# Engineering a nanobody against an acyl carrier protein

The target was an acyl carrier protein from Myxococcaceae: MISLLASTEGRTSSAYSAEAAQHVGQRSINSVPHVCDIVKLVVKDHSGADFESITPEARLIEDLGMDYLDHIEFIMDLEDTFFIEIPDEEAEKIITVGDACDYVIESLPD

The starting binder was a 122-residue nanobody: EVQLQASGGGFVQPGGSLRLSCAASGAIFRPIVEGWFRQAPGKEREFVSAIKNGPRETHYYADSVKGRFTISRDNSKNTVYLQMNSLRAEDTATYYCAWLIRLSDRPAYLYWGQGTQVTVSS

Backbone model:
Amino acid sequence: MISLLASTEGRTSSAYSAEAAQHVGQRSINSVPHVCDIVKLVVKDHSGADFESITPEARLIEDLGMDYLDHIEFIMDLEDTFFIEIPDEEAEKIITVGDACDYVIESLPD
Amino acid sequence: EVQLQASGGGFVQPGGSLRLSCAASGAIFRPIVEGWFRQAPGKEREFVSAIKNGPRETHYYADSVKGRFTISRDNSKNTVYLQMNSLRAEDTATYYCAWLIRLSDRPAYLYWGQGTQVTVSS
Repeated sequence: MISLLASTEGRTSSAYSAEAAQHVGQRSINSVPHVCDIVKLVVKDHSGADFESITPEARLIEDLGMDYLDHIEFIMDLEDTFFIEIPDEEAEKIITVGDACDYVIESLPD
Repeated sequence: EVQLQASGGGFVQPGGSLRLSCAASGAIFRPIVEGWFRQAPGKEREFVSAIKNGPRETHYYADSVKGRFTISRDNSKNTVYLQMNSLRAEDTATYYCAWLIRLSDRPAYLYWGQGTQVTVSS
């Protein structure tokens, strides 16, 4: 599949640059599909909130009803889902759904 | 290299049904997430449905499709299906399948291919 979004560094014209085409969409917030959509599934698991409530601005604890244990389990599930590391000092900075998306996007390979 | 192909789209009247298929090329193990997404021209992308594999398998549906769409998987064919019933004009979009897969010791990666067009019109 060819990504619906082009990289800001320009498009490759190669018909067989499948890795580049598939990978360009992973980091862009406007690609279809997008990594942040997967992050929202993990948020759903640990909050029980409706998908409509799970917006980038929603705060995991204050808005979506996670307690501290839920937040810890959410962070662990993100690590397991994406096979990344989220050190405690970084986990403390993940307040909103958008914060989680940003961290995962920055942690994934290009 | 993993490549995914969504198929099964077509032209259907409101109230009709279609079944989409997503097949992966190559031998791969069960992905972490197998998802369906859609986008209509000029609109934001929309999550549709997914299976997340873990200690427990969980199925997800966007509110707009819950009760009408059913996701399923056939592990013997390495294929995921989206059964779409009671279709409405607002379901018209290009549908994409995407799988989150970990290969080796690298972080997971989201793989996806060309979508399949679904058009619901009278």

Residues are numbered sequentially along each chain, not by an antibody scheme. All structures and outcomes were computed, and none was confirmed by experiment.

The largely helical site combined hydrophobic target residues (Ile38, Leu41, Phe82, Phe83) with acidic ones (Asp37, Asp45, Asp77, Asp80). The binder's CDR1 lay against target Thr81, CDR2 faced Asp45 and Asp77, and CDR3 covered Phe82 and neighboring loops. The framework met the target helix carrying His34 and Leu41. Each mutant was built on the template, the best design up to that point.

## I101V and R106L

When I101V and R106L were introduced into CDR3, the predicted verdict was improved binding. Position 101 had no stable target contact, and position 106 only grazed target Phe83, before and after. The pose shifted, but the contacts did not explain the gain. This mutant became the template.

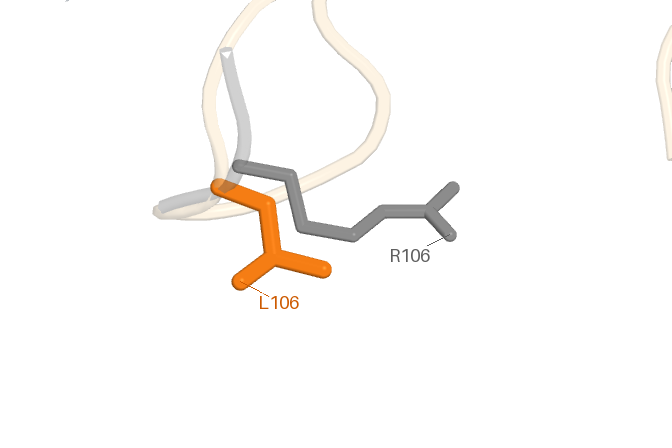
R106L is shown with the old side chain gray and the new orange; target residues, blue in other close-ups, are too distant to appear. Each close-up shows one of several predicted models, with close polar atoms joined by dashes; some don't hold up in repeat predictions, and the text doesn't count them.

## R102Q and A108G

With R102Q and A108G in CDR3, the target was predicted to be held more weakly. Gln102 still rested on target Phe83. Gly108 kept the backbone hydrogen bond to target Phe82 but lost alanine's packing there, a possible cost in this template.

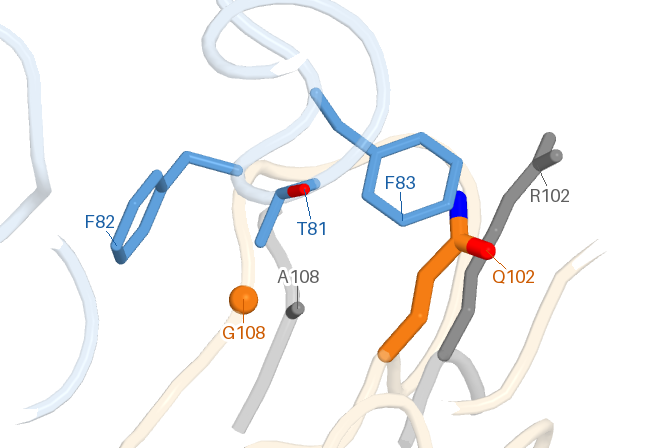
A108G and R102Q are shown with target Thr81, Phe82 and Phe83.

## I32N and P107F

After I32N and P107F, the binder lost predicted affinity. In CDR1, Asn32 exchanged packing on target Thr81 for a hydrogen bond to its backbone. In CDR3, Phe107 retained target Pro109 but lost Ile84. Reduced packing at either position may have been responsible.

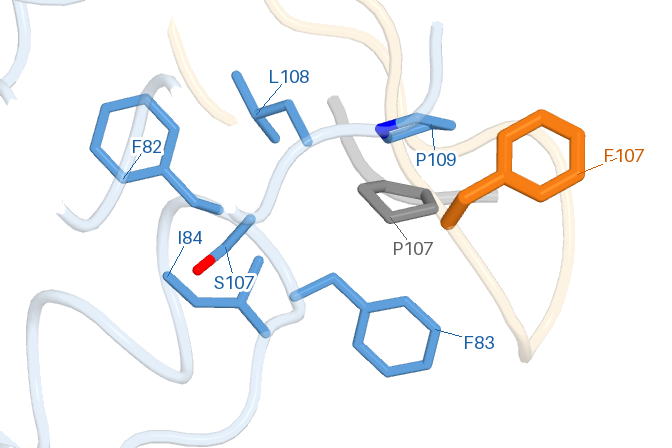
P107F is shown with target Phe83, Ile84, Leu108 and Pro109.

## I32T and G54V

The substitutions I32T and G54V made the modelled hold tighter. Thr32 hydrogen-bonded to the target Thr81 backbone while packing on Thr81 and Phe83, as suits a side chain bearing both hydroxyl and methyl groups. In CDR2, Val54 reached target Thr81, whereas glycine had made no stable contact. Either could have helped, and both entered the template.

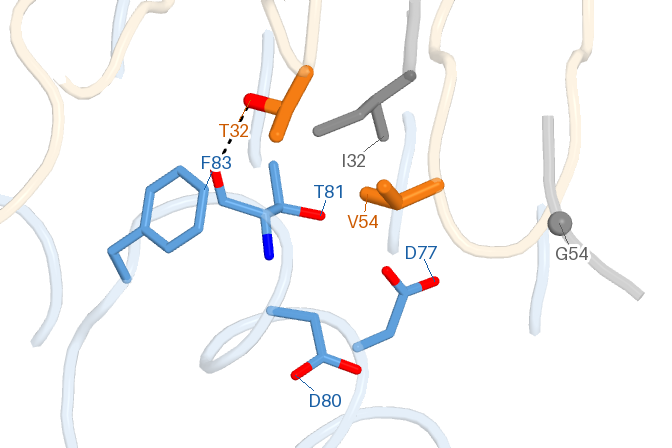
I32T and G54V are shown with target Asp77, Asp80, Thr81 and Phe83.

## K52V and P55K

K52V and P55K in CDR2 greatly weakened predicted binding. Lys52 had formed salt bridges with target Asp45 and Asp77 and packed against Val42 and Thr81; the short, uncharged valine merely brushed target Leu41. Lys55 paired with target Asp77, but relocating the charge apparently could not compensate.

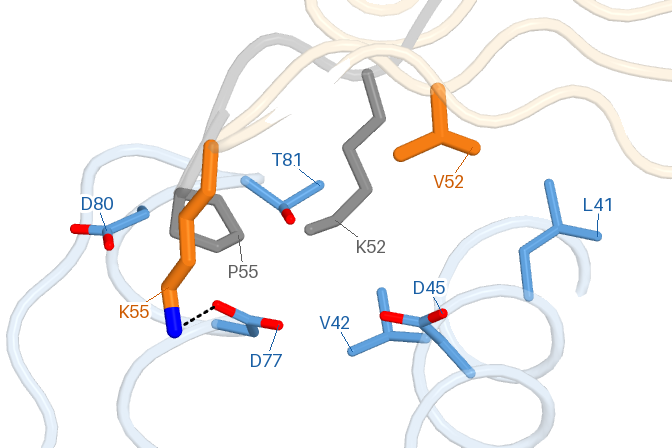
K52V and P55K are shown with target Leu41, Val42, Asp45 and Asp77.

## T32L, P55I and Y111T

When T32L, P55I and Y111T were introduced, the computed verdict was little change. Leu32 lost threonine's hydrogen bond, Ile55 grazed target Asp80, and Thr111 in CDR3 lost target Arg27. New contacts with target His34 may have offset these losses. The template was retained.

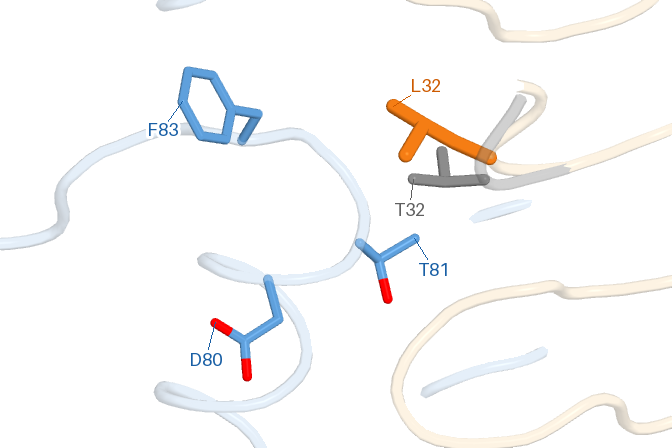
T32L is shown with target Asp80, Thr81 and Phe83.

## K52H and P107T

With K52H and P107T, the target was predicted to be held far more weakly. His52, shorter than lysine and usually neutral, hydrogen-bonded to target Asp45 and Thr81 but formed no salt bridge. Thr107 lost target Ile84 and Leu108, so both substitutions may have contributed.

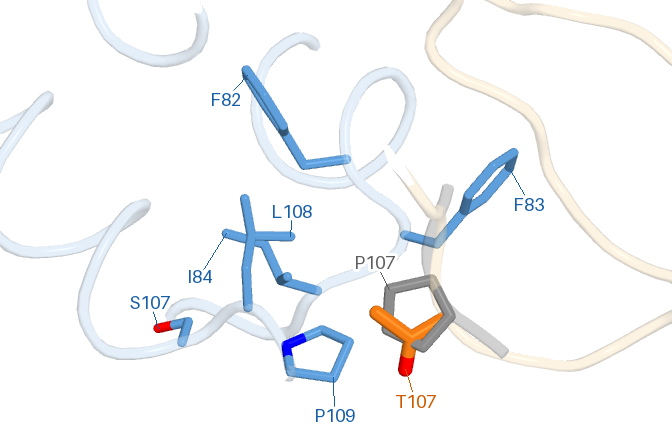
P107T is shown with target Phe82, Ile84, Leu108 and Pro109.

## K52G, Y109N and Y111P

After K52G, Y109N and Y111P, the binder showed a large loss in predicted affinity. The substitutions removed the bridging lysine and the CDR3 tyrosines that had touched target Val24, Pro109 and Arg27. The mutant could not be placed reliably, leaving its contacts unknown.

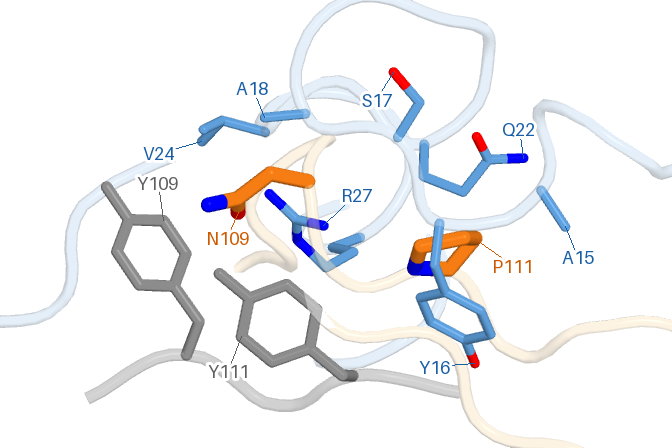
Y109N and Y111P are laid onto the template's pose near target Gln22, Val24 and Arg27.

## R102S, P107L and Y111L

The substitutions R102S, P107L and Y111L left the modelled hold about the same and were not kept. Ser102 still met target Phe83, suggesting that arginine was dispensable. Leu107 retained only target Pro109, and Leu111 skimmed target Arg27. Binder Ala108 moved from target Phe82 to Phe83, losing its backbone hydrogen bond.

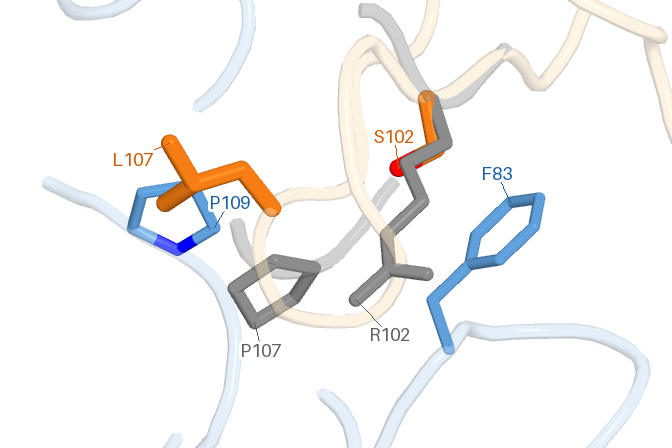
P107L and R102S are shown with target Phe83 and Pro109, the old binder laid onto the new pose.

## V54P, L100N and Y109R

V54P, L100N and Y109R greatly weakened predicted binding. Leu100 in CDR3 had nestled among target Ile38, Thr81 and Phe82. Asparagine kept Phe82 and bonded to the Thr81 backbone but lost Ile38, plausibly because an amide suited this nonpolar patch poorly. Pro54 and Arg109 also lost their predecessors' packing.

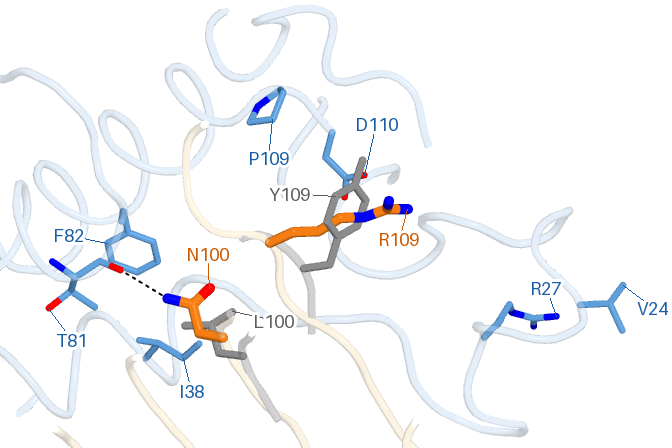
L100N and Y109R are shown with target Ile38, Thr81, Phe82, Pro109 and Asp110.

## P107A and Y109R

When P107A and Y109R were introduced, the predicted verdict was essentially no change, and the template stood. Ala107 touched target Leu108, while Arg109 traded tyrosine's packing for a hydrogen bond to the target Asp110 backbone. Y109R alone therefore seemed unlikely to explain the preceding loss.

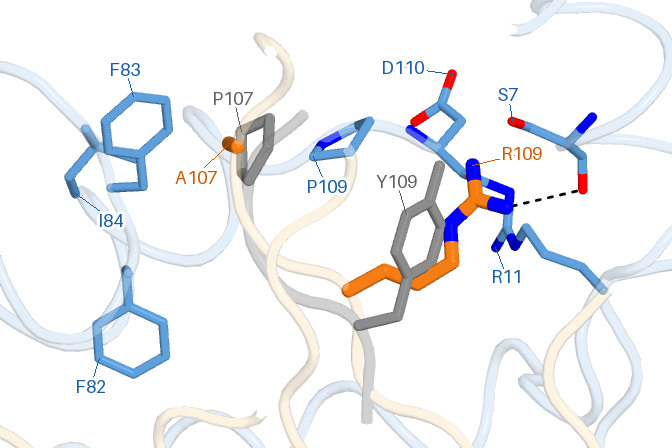
Y109R and P107A are shown with target Ile84, Pro109 and Asp110.

## L106Y, P107E and A108D

With L106Y, P107E and A108D, the target was predicted to be held far more weakly. Tyr106 remained peripheral, Glu107 lost target Ile84 and Leu108, and Asp108 lost the backbone bond to target Phe82. The new carboxylates were probably ill suited to a hydrophobic patch on an acidic protein.

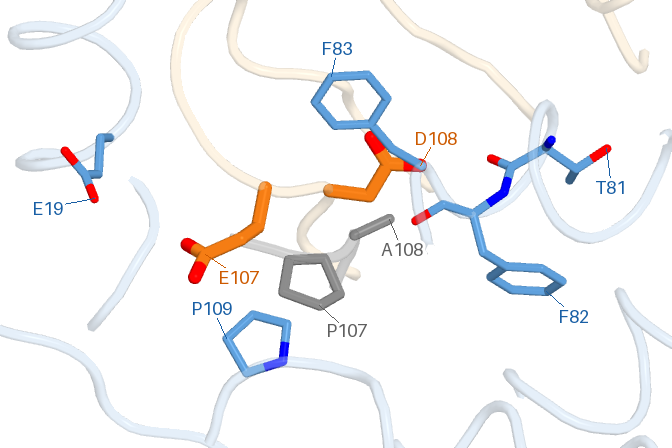
P107E and A108D are shown with target Phe82, Phe83 and Pro109, the old binder laid onto the new pose.

## Y109I, L110N and Y111W

After Y109I, L110N and Y111W, predicted affinity fell. Leu110 in CDR3 had lain against target Ser31, His34 and Ile38, whereas polar asparagine made only glancing contacts. Ile109 scarcely reached target Pro109 and Trp111 lost target Arg27, suggesting that the whole segment had loosened.

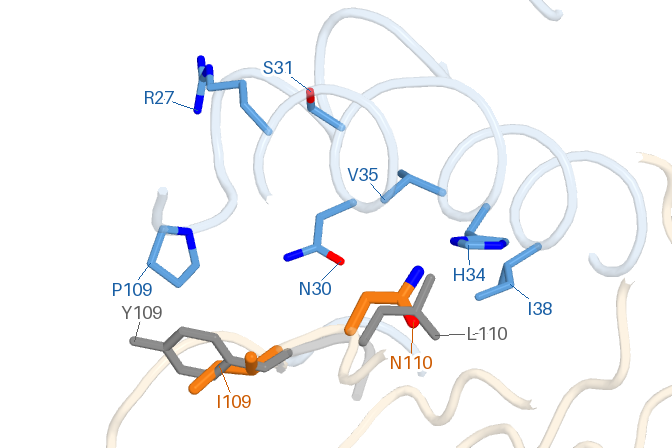
L110N and Y109I are shown with target Ser31, His34, Ile38 and Pro109.

## L100Y and P107F

The substitutions L100Y and P107F made the modelled hold far looser. Tyr100 kept target Ile38 and Phe82 but lost Thr81, and Phe107 only brushed target Pro109. The binder adopted a different pose, perhaps because the original could not accommodate the larger rings.

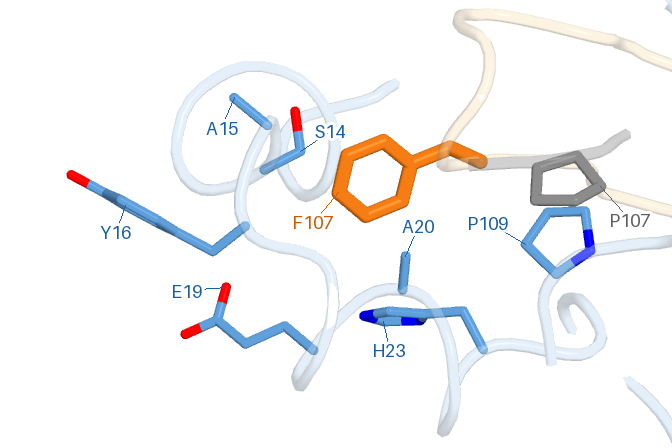
P107F is shown with target Tyr16, Glu19, His23 and Pro109, the old binder laid onto the new pose.

## R102Q and A108G with Thr32 and Val54

R102Q and A108G in the current template left predicted binding about as it was and were not kept. Gln102 again retained target Phe83, and Gly108 again lost packing on target Phe82. The pair had been unfavorable earlier, so its effect may have depended on the template.

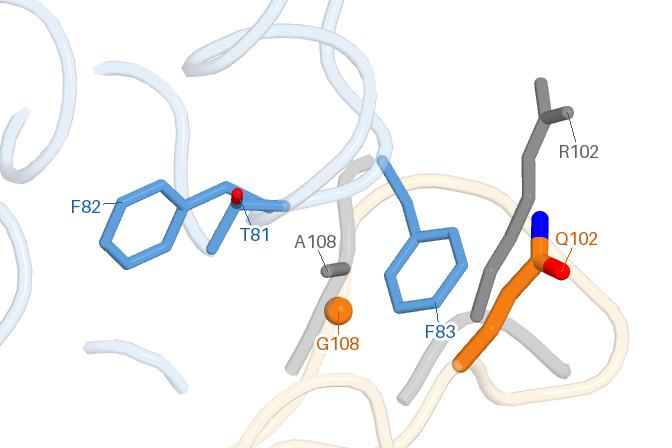
A108G and R102Q are shown with target Thr81, Phe82 and Phe83.

## P55R, R102Q and Y109K

When P55R, R102Q and Y109K were introduced, the predicted verdict was improvement. Pro55 had hardly touched the target, whereas Arg55 formed a salt bridge with target Asp80. Gln102 kept target Phe83, and Lys109 only grazed target Pro109 and Asp110. The bridge was the likeliest benefit, although no mutant isolated it. All three substitutions entered the template.

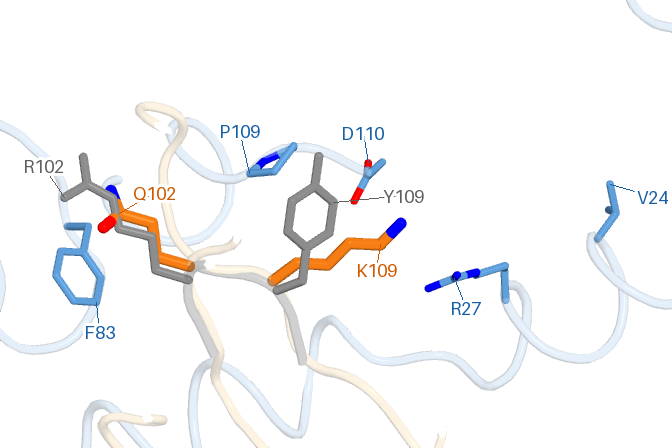
Y109K and R102Q are shown with target Val24, Phe83, Pro109 and Asp110.

## V54K and R55Y

With V54K and R55Y, the target was predicted to be held more weakly. Lys54 took over the bridge to target Asp80 but lost valine's packing on target Thr81, while Tyr55 made no stable contact. Having both valine's packing and arginine's charge appeared preferable.

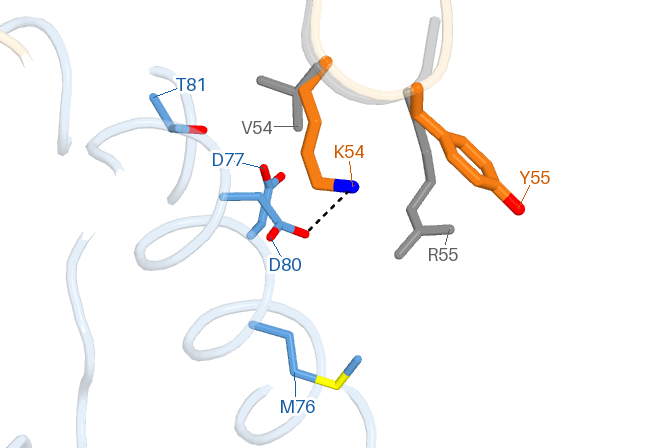
V54K and R55Y are shown with target Met76, Asp77, Asp80 and Thr81.

## The resulting nanobody

The best design carried I32T, G54V, P55R, I101V, R102Q, R106L and Y109K. Its interface was confidently modelled, and its predicted binding far exceeded that of the starting nanobody.

Its sequence was: EVQLQASGGGFVQPGGSLRLSCAASGAIFRPTVEGWFRQAPGKEREFVSAIKNVRRETHYYADSVKGRFTISRDNSKNTVYLQMNSLRAEDTATYYCAWLVQLSDLPAKLYWGQGTQVTVSS

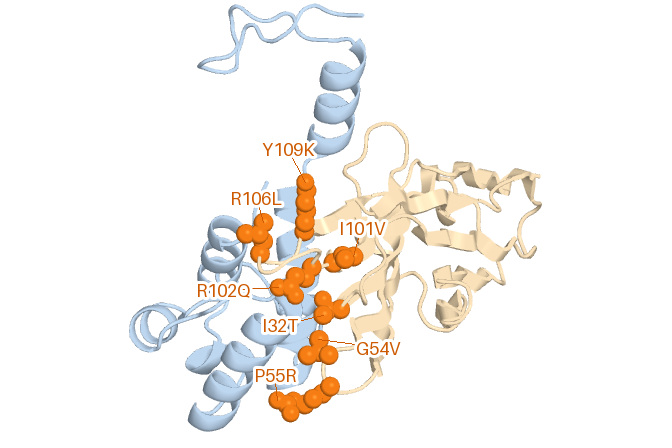
The whole complex is shown with the target pale blue, the binder pale orange and the substituted side chains as orange spheres.

## What the target wants from a binder

The predictions favored long, positive CDR2 side chains: Lys52 bridging target Asp45 and Asp77, and Arg55 reaching target Asp80. Around target Thr81, they favored compact binder residues, Thr32 for hydrogen bonding and packing and Val54 for nonpolar contact. In CDR3, they favored moderately sized hydrophobic residues: Leu100 against target Ile38 and Phe82, Pro107 against target Ile84, Ala108 against target Phe82, and Leu110 against target His34. The framework aromatics Phe37, Phe47, Tyr60 and Trp112 also lined the interface but were never varied.

Binder positions 102, 109 and 111 appeared more tolerant. The predictions disfavored mutants that replaced Lys52, Val54, Leu100 or Leu110, put phenylalanine at 107, or made 107 and 108 acidic. Because every mutant combined substitutions, these preferences remained inferences about individual positions.